# Editing an antibody Fv against the CBM20 domain of a fungal glucoamylase

The target was the CBM20 domain of glucoamylase ARB_02327-1 from Arthroderma benhamiae.

Target sequence: TALPTKNNVRFRLLATTQVGEDVFLVGSIPELGSWDVKKAVPLNADIYADNCHQWYVDIELPTAVAFEYKFIRKRGGEVVWEQDPNRKYTVPQTCGVSGAIKRDTWR

Starting Fv, numbered sequentially along each chain: VH: QVQLQQWGAGLLKPSETLSLTCAVYGGSLSGYAWSWIRQPPGKGLEWIGEIYSDGRTNYNPSLKSRVTMSVDTSKNQFSLKVSSVTAADTAVYFCARLDYLKGFMDVWGKGTTVTVSS VL: QSVLTQPPSASGTPGQRVSISCSGSSSNIGIYSVWWYQQLPGTAPKLLIFDNSNRPSGVPDRFSGSKSGTSASLAISGLRSEDEADYYCAAWDRSLDADVFGTGTKVTVL

Every structure and outcome here came from a computer prediction, and none was measured.

## 1. Light-chain D99→Y

Checked in silico, light-chain D99→Y looked like a downgrade. This CDR-L3 aspartate had formed a salt bridge with target K38, whereas tyrosine only rested against the lysine. Losing the charge pairing probably outweighed the added packing, so the starting design remained the running best.

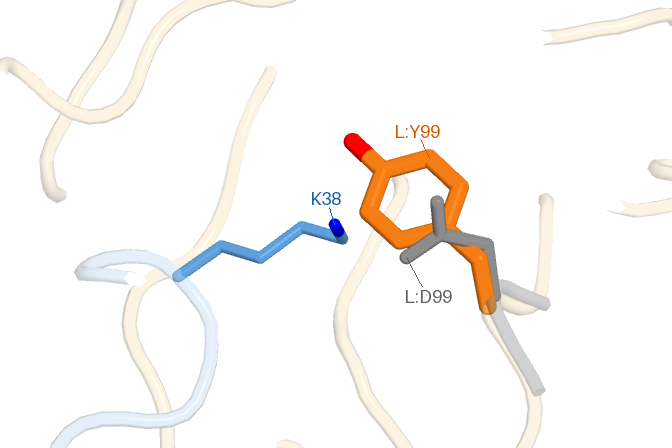
Light-chain D99→Y beside target K38, with the old side chain in gray, the new one in orange and the target in blue. Throughout, dashed lines are the polar contacts of just the one model drawn; the text counts only contacts that most of the models share.

## 2. Heavy-chain G103→T

The heavy-chain G103→T variant was predicted to associate with the target about as readily as the running best. The CDR-H3 glycine had only grazed target V37 and K38. Threonine made fuller contact with target V37, but brought no clear benefit and was not kept.

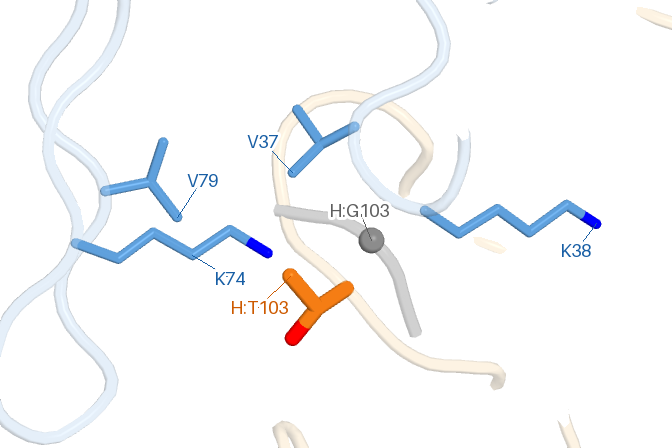
Heavy-chain G103→T with target V37, K38, K74 and V79.

## 3. Heavy-chain L101→Y

Should the binder carry heavy-chain L101→Y, the prediction was that its affinity would fall. Both residues lay against target W81 and hydrogen-bonded to it through the CDR-H3 backbone. The contacts did not explain the decline, and leucine stayed.

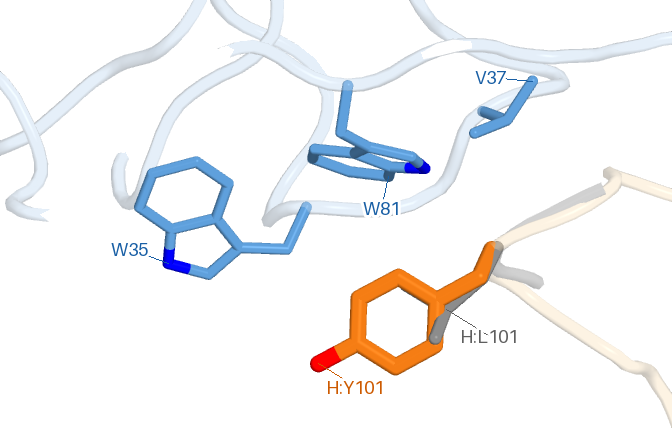
Heavy-chain L101→Y with target W35, V37 and W81.

## 4. Light-chain Y32→Q and D99→E

Light-chain Y32→Q and D99→E rendered the binder less potent in predicted binding. In CDR-L1, glutamine kept tyrosine's contact with target K39 and added a hydrogen bond to the backbone of target K38. Glutamate touched that lysine but lost aspartate's salt bridge, suggesting that reach mattered as well as charge. Heavy-chain Y52 and R56 also lost contacts. Neither edit could be blamed alone, and both were dropped.

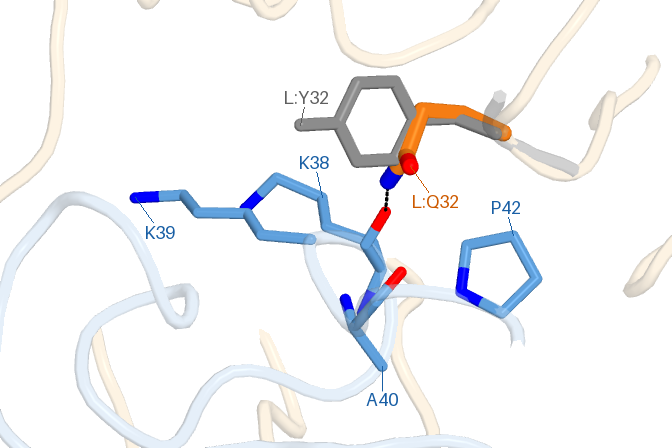
Light-chain Y32→Q with target K38, K39, A40 and P42.

## 5. Heavy-chain L101→R and G103→T

With heavy-chain L101→R and G103→T, the modelled grip on the target was about the same. Arginine preserved both contacts with target W81, while threonine met target G77 and hydrogen-bonded to its backbone. Possibly offsetting this, light-chain F50 and N54 lost their packing against target G77, as did heavy-chain L98 against target K38. The pair was set aside.

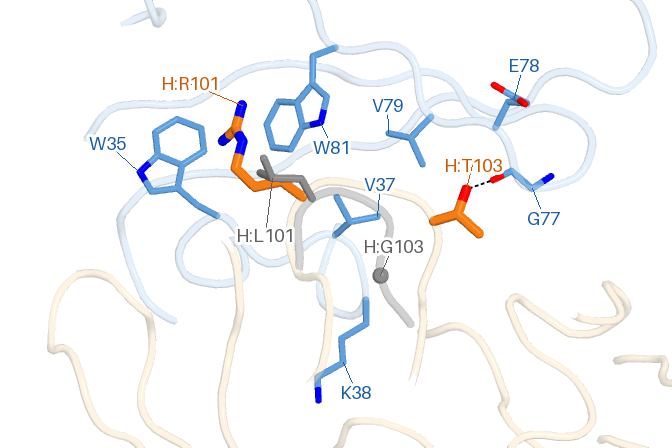
Heavy-chain L101→R and G103→T with target residues including V37, G77 and W81.

## 6. Heavy-chain L98→Y and L101→R

In silico, heavy-chain L98→Y with L101→R looked like an upgrade. At position 98 in CDR-H3, leucine had touched only target K38. Tyrosine kept that contact and also reached target D36, packing against it and forming a hydrogen bond. Arginine held the existing contacts with target W81.

A ring tipped with a hydroxyl suits a site that offers both a lysine's hydrocarbon stem and a carboxylate. That may have helped, although the tyrosine edit was not tested alone. Heavy-chain E50 lost its salt bridges to target K38 and K39, and heavy-chain Y52 its hydrogen bond to target D36, yet this variant became the running best.

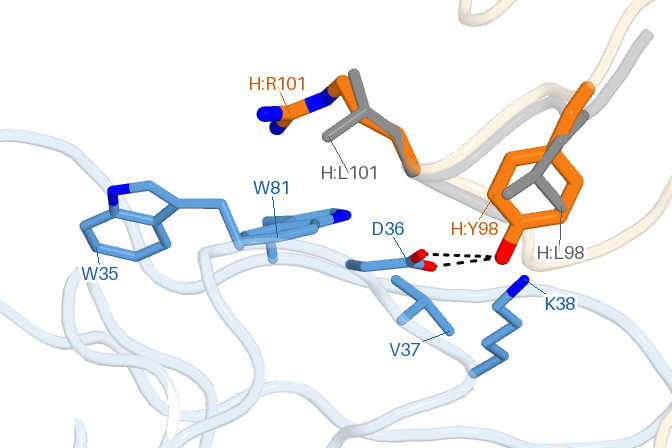
Heavy-chain L98→Y and L101→R with target W35, D36, V37, K38 and W81.

## 7. Heavy-chain G103→T

On the new background, the heavy-chain G103→T variant was predicted to associate less readily than the running best. Threonine settled against target V37, and heavy-chain E50 and Y52 recovered their lost bonds. However, heavy-chain R101 lost its backbone hydrogen bond to target W81. The altered loop may have depended more on the flexibility of glycine, which stayed.

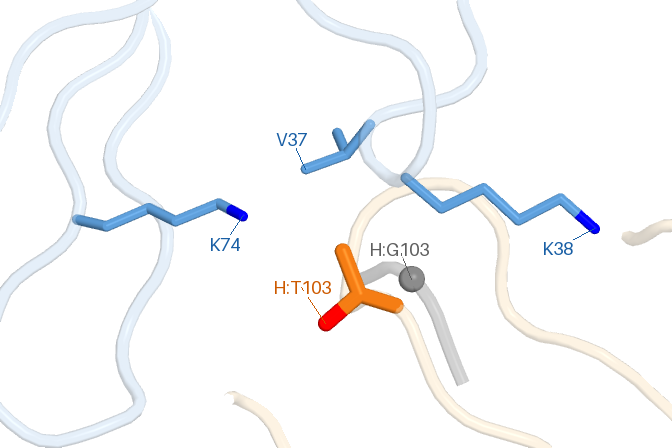
Heavy-chain G103→T with target V37, K38 and K74.

## 8. Light-chain N54→V

If the binder carried light-chain N54→V, its affinity was expected to rise slightly. The CDR-L2 asparagine had touched target G77 and hydrogen-bonded to its backbone. Valine gave up that bond but covered both target G76 and G77. Glycines leave their backbone exposed, which plausibly offered a close fit for a compact nonpolar side chain. The edit joined the running best.

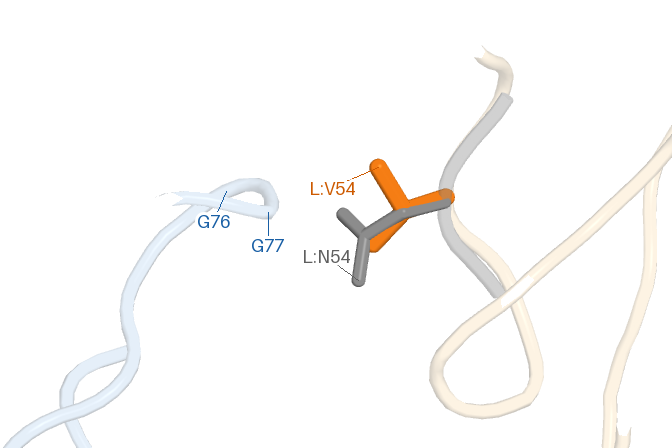
Light-chain N54→V with target G76 and G77.

## 9. Heavy-chain G103→T

Added to this running best, heavy-chain G103→T rendered predicted binding less potent. Threonine again leaned on target V37, and heavy-chain R101 again lost its backbone bond to target W81. A salt bridge between light-chain D97 and target K39 also disappeared. Gains at heavy-chain Y52 and R56 apparently did not compensate, and glycine was retained.

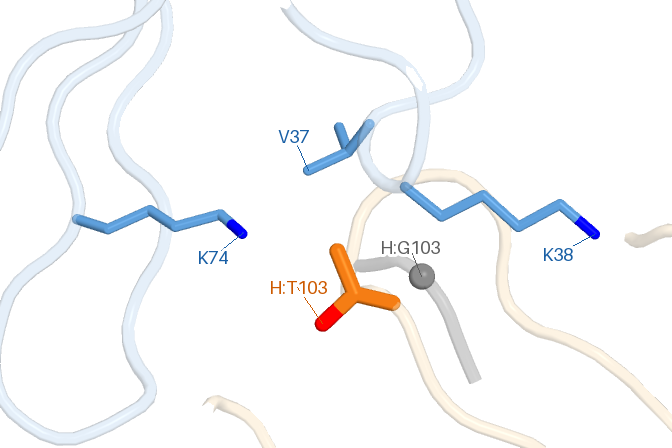
Heavy-chain G103→T near target V37, K38 and K74.

## 10. Heavy-chain R101→F and light-chain S33→Y

With heavy-chain R101→F and light-chain S33→Y, the binder was computed to grip worse. Phenylalanine kept both contacts with target W81. In CDR-L1, where serine had just brushed target K74, tyrosine lay against target F24 and K74 and hydrogen-bonded to target D22. Meanwhile, light-chain D51 lost its packing against target K74.

The result echoed variant 3, hinting that aromatic rings suited heavy-chain position 101 poorly, but either edit could have been responsible. Neither was kept.

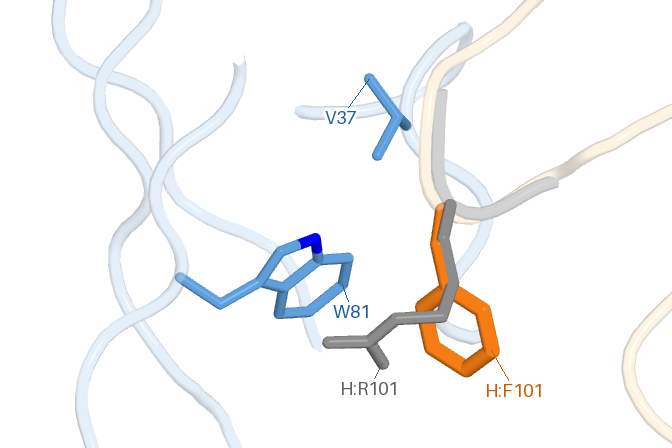
Heavy-chain R101→F with target V37 and W81.

## 11. Light-chain R94→I

Checked computationally, light-chain R94→I looked like a wash. The CDR-L3 arginine had scarcely reached target E31, and isoleucine made no lasting contact. The position seemed to contribute little, and arginine stayed.

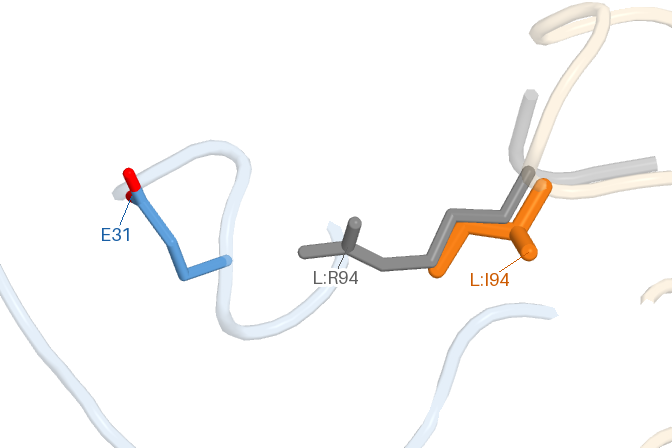
Light-chain R94→I with target E31.

## 12. Heavy-chain R101→L and G103→T

The variant combining heavy-chain R101→L and G103→T was modelled as associating about as readily as the running best. Threonine met target V37, while leucine lay against target W81 without the backbone hydrogen bond. Threonine thus seemed easier to accommodate here alongside leucine, and losing that bond could not fully explain variants 7 and 9. The running best was unchanged.

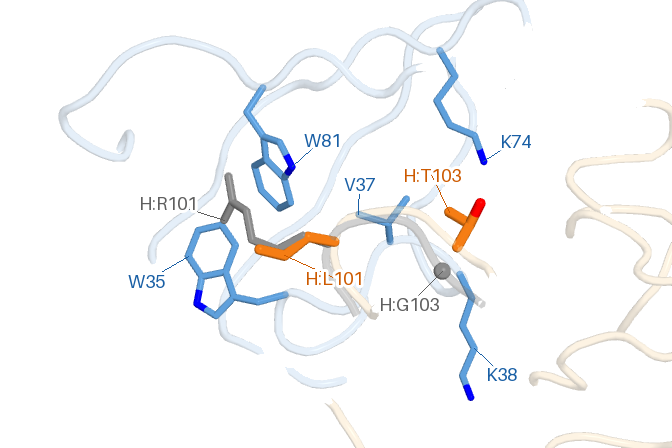
Heavy-chain R101→L and G103→T with target W35, V37, K38, K74 and W81.

## 13. Heavy-chain R101→V

Should the binder carry heavy-chain R101→V, the prediction was that its affinity would hold roughly steady. Valine kept the packing and the backbone bond with target W81, suggesting that arginine's charge and length were dispensable. With no clear gain, the edit was not carried forward.

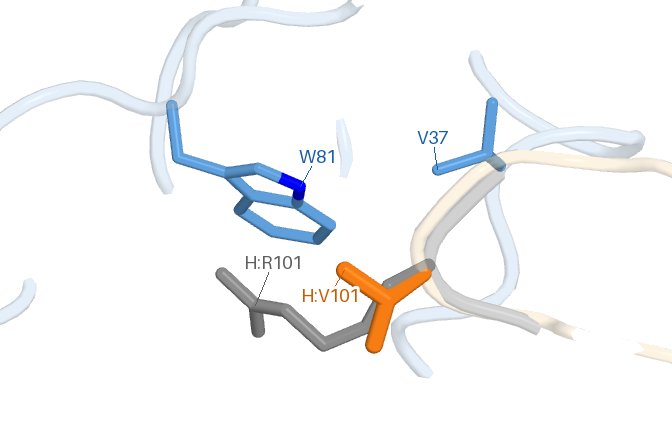
Heavy-chain R101→V with target V37 and W81.

## 14. Heavy-chain W34→D

Heavy-chain W34→D rendered the binder slightly more potent in predicted binding. Neither residue at this CDR-H1 position made steady contact with the target, so the effect was presumably indirect. Heavy-chain E50 regained its salt bridge to target K39, and heavy-chain Y52 its contacts with target D36, while light-chain W92 and D97 lost contacts. The same gains had appeared in variant 13 without benefit, leaving the cause unclear. The edit entered the running best.

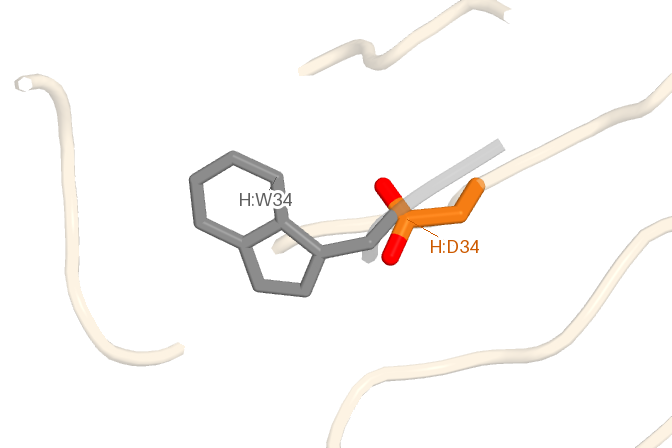
Heavy-chain W34→D, with no target residue near enough to be drawn.

## 15. Heavy-chain R101→G and light-chain V54→G

With heavy-chain R101→G and light-chain V54→G, the predicted grip was far worse. The heavy-chain glycine kept the backbone bond to target W81 but had no side chain to lay against its ring. The light-chain glycine let go of target G76 and G77, and heavy-chain Y98 lost its hydrogen bond to target D36. Stripping two packing patches, and perhaps loosening both loops, probably caused the drop. Each edit's share was unknown, and both were discarded.

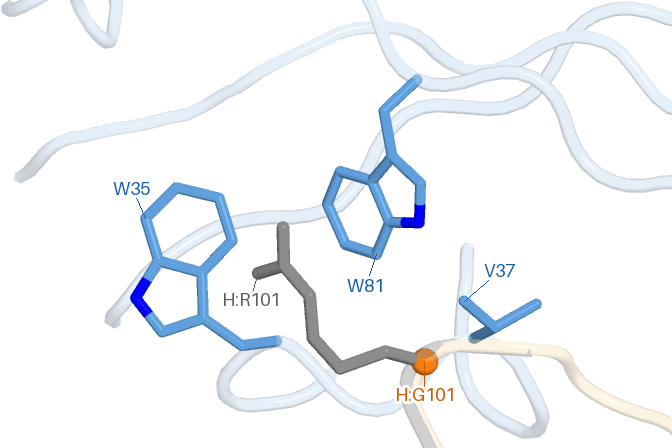
Heavy-chain R101→G with target W35, V37 and W81.

## 16. Heavy-chain Y98→W

In silico, heavy-chain Y98→W looked like a slight downgrade. Tryptophan still hydrogen-bonded to target D36 and rested on target K38, but no longer packed against the aspartate. Heavy-chain R101 also came near the like-charged target K70. The larger ring may have fitted less neatly, and tyrosine stayed.

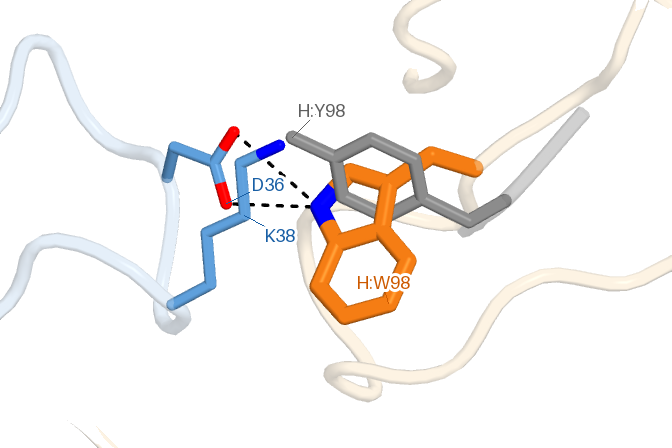
Heavy-chain Y98→W with target D36 and K38.

## 17. Heavy-chain Y98→E

The heavy-chain Y98→E variant was expected to associate about as readily as the running best. Glutamate traded tyrosine's hydrogen bond and packing for a salt bridge with target K38, while placing a negative charge near target D36. The gains and costs may have cancelled out, and the edit was not kept.

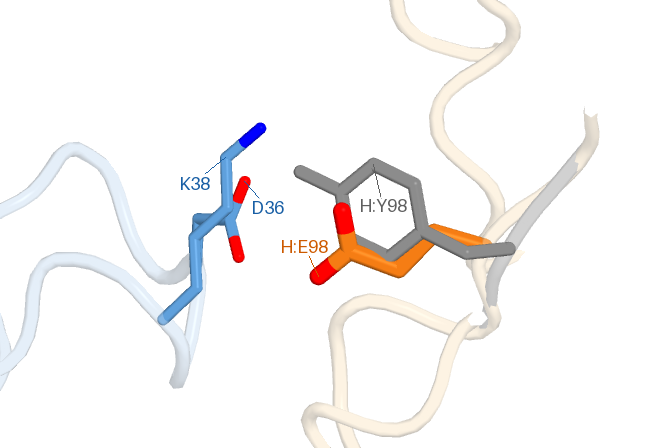
Heavy-chain Y98→E with target D36 and K38.

## 18. Heavy-chain Y100→M

If the binder carried heavy-chain Y100→M, its affinity was predicted to fall slightly. Methionine preserved this CDR-H3 position's packing against target W35 and D36 and its backbone-to-backbone bond with target V37. The losses came elsewhere: heavy-chain Y52 stopped packing against target D36, and heavy-chain R56 and R101 lost hydrogen bonds to target S34 and W81, respectively. The stiffer tyrosine may have helped position those residues, and it was retained.

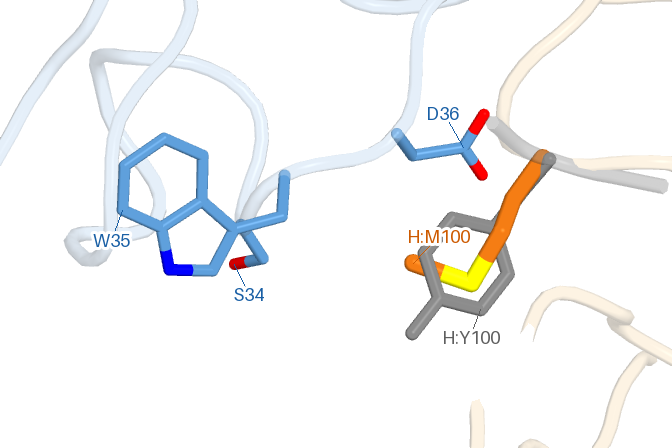
Heavy-chain Y100→M with target S34, W35 and D36.

## 19. Heavy-chain R101→M

Heavy-chain R101→M rendered predicted binding neither clearly more nor less potent. Methionine, long and flexible but uncharged, reproduced both contacts with target W81. Packing again seemed to matter more than charge, and arginine stayed.

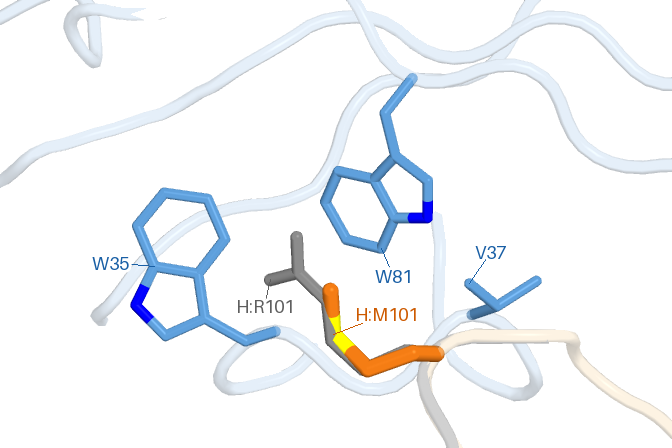
Heavy-chain R101→M with target W35, V37 and W81.

## What this target wants from a binder

The best design overall was variant 14, carrying heavy-chain W34→D, L98→Y and L101→R plus light-chain N54→V. It was predicted to bind far better than the starting Fv, with a confidently modelled interface.

Final sequence: VH: QVQLQQWGAGLLKPSETLSLTCAVYGGSLSGYADSWIRQPPGKGLEWIGEIYSDGRTNYNPSLKSRVTMSVDTSKNQFSLKVSSVTAADTAVYFCARYDYRKGFMDVWGKGTTVTVSS VL: QSVLTQPPSASGTPGQRVSISCSGSSSNIGIYSVWWYQQLPGTAPKLLIFDNSVRPSGVPDRFSGSKSGTSASLAISGLRSEDEADYYCAAWDRSLDADVFGTGTKVTVL

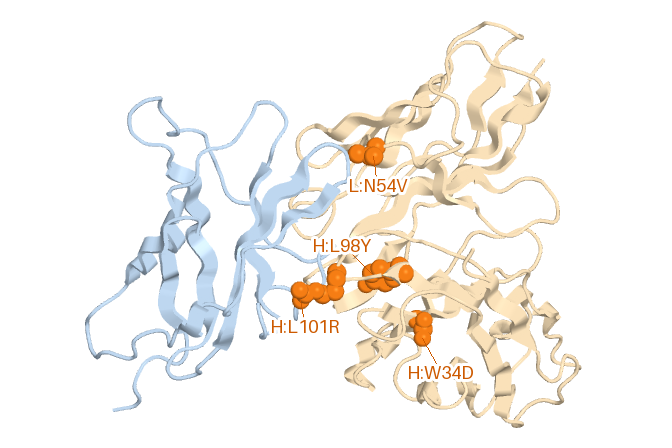
The whole final complex, with the target in pale blue, the binder in pale orange and the side chains that differ from the start as orange spheres.

Around the target loop from S34 to K39, the predictions favored tyrosines supported by well-placed acids. Heavy-chain Y52, Y98 and Y100 gathered around target D36, heavy-chain R56 bonded to the backbone of target S34, and light-chain Y32 and W92 lay against target K39. Salt bridges joined light-chain D99 to target K38 and heavy-chain E50 to target K39. At heavy-chain position 98, glutamate served about as well as tyrosine.

Along the target stretch from K74 to W81, they favored modest side chains that supplied packing. Light-chain V54 and F50 covered the target's glycine loop, while light-chain D51 paired with target K74. Against target W81, heavy-chain position 101 accepted arginine, valine or methionine about equally.

The predictions argued against replacing light-chain D99, putting an aromatic ring at heavy-chain position 101 and, above all, cutting that position and light-chain V54 back to glycine together. They also disfavored threonine at heavy-chain position 103 when that chain carried both Y98 and R101, with smaller penalties for heavy-chain Y98→W and Y100→M. An added contact was no guarantee of better predicted binding, and the same edit could fare differently once its neighbors had changed.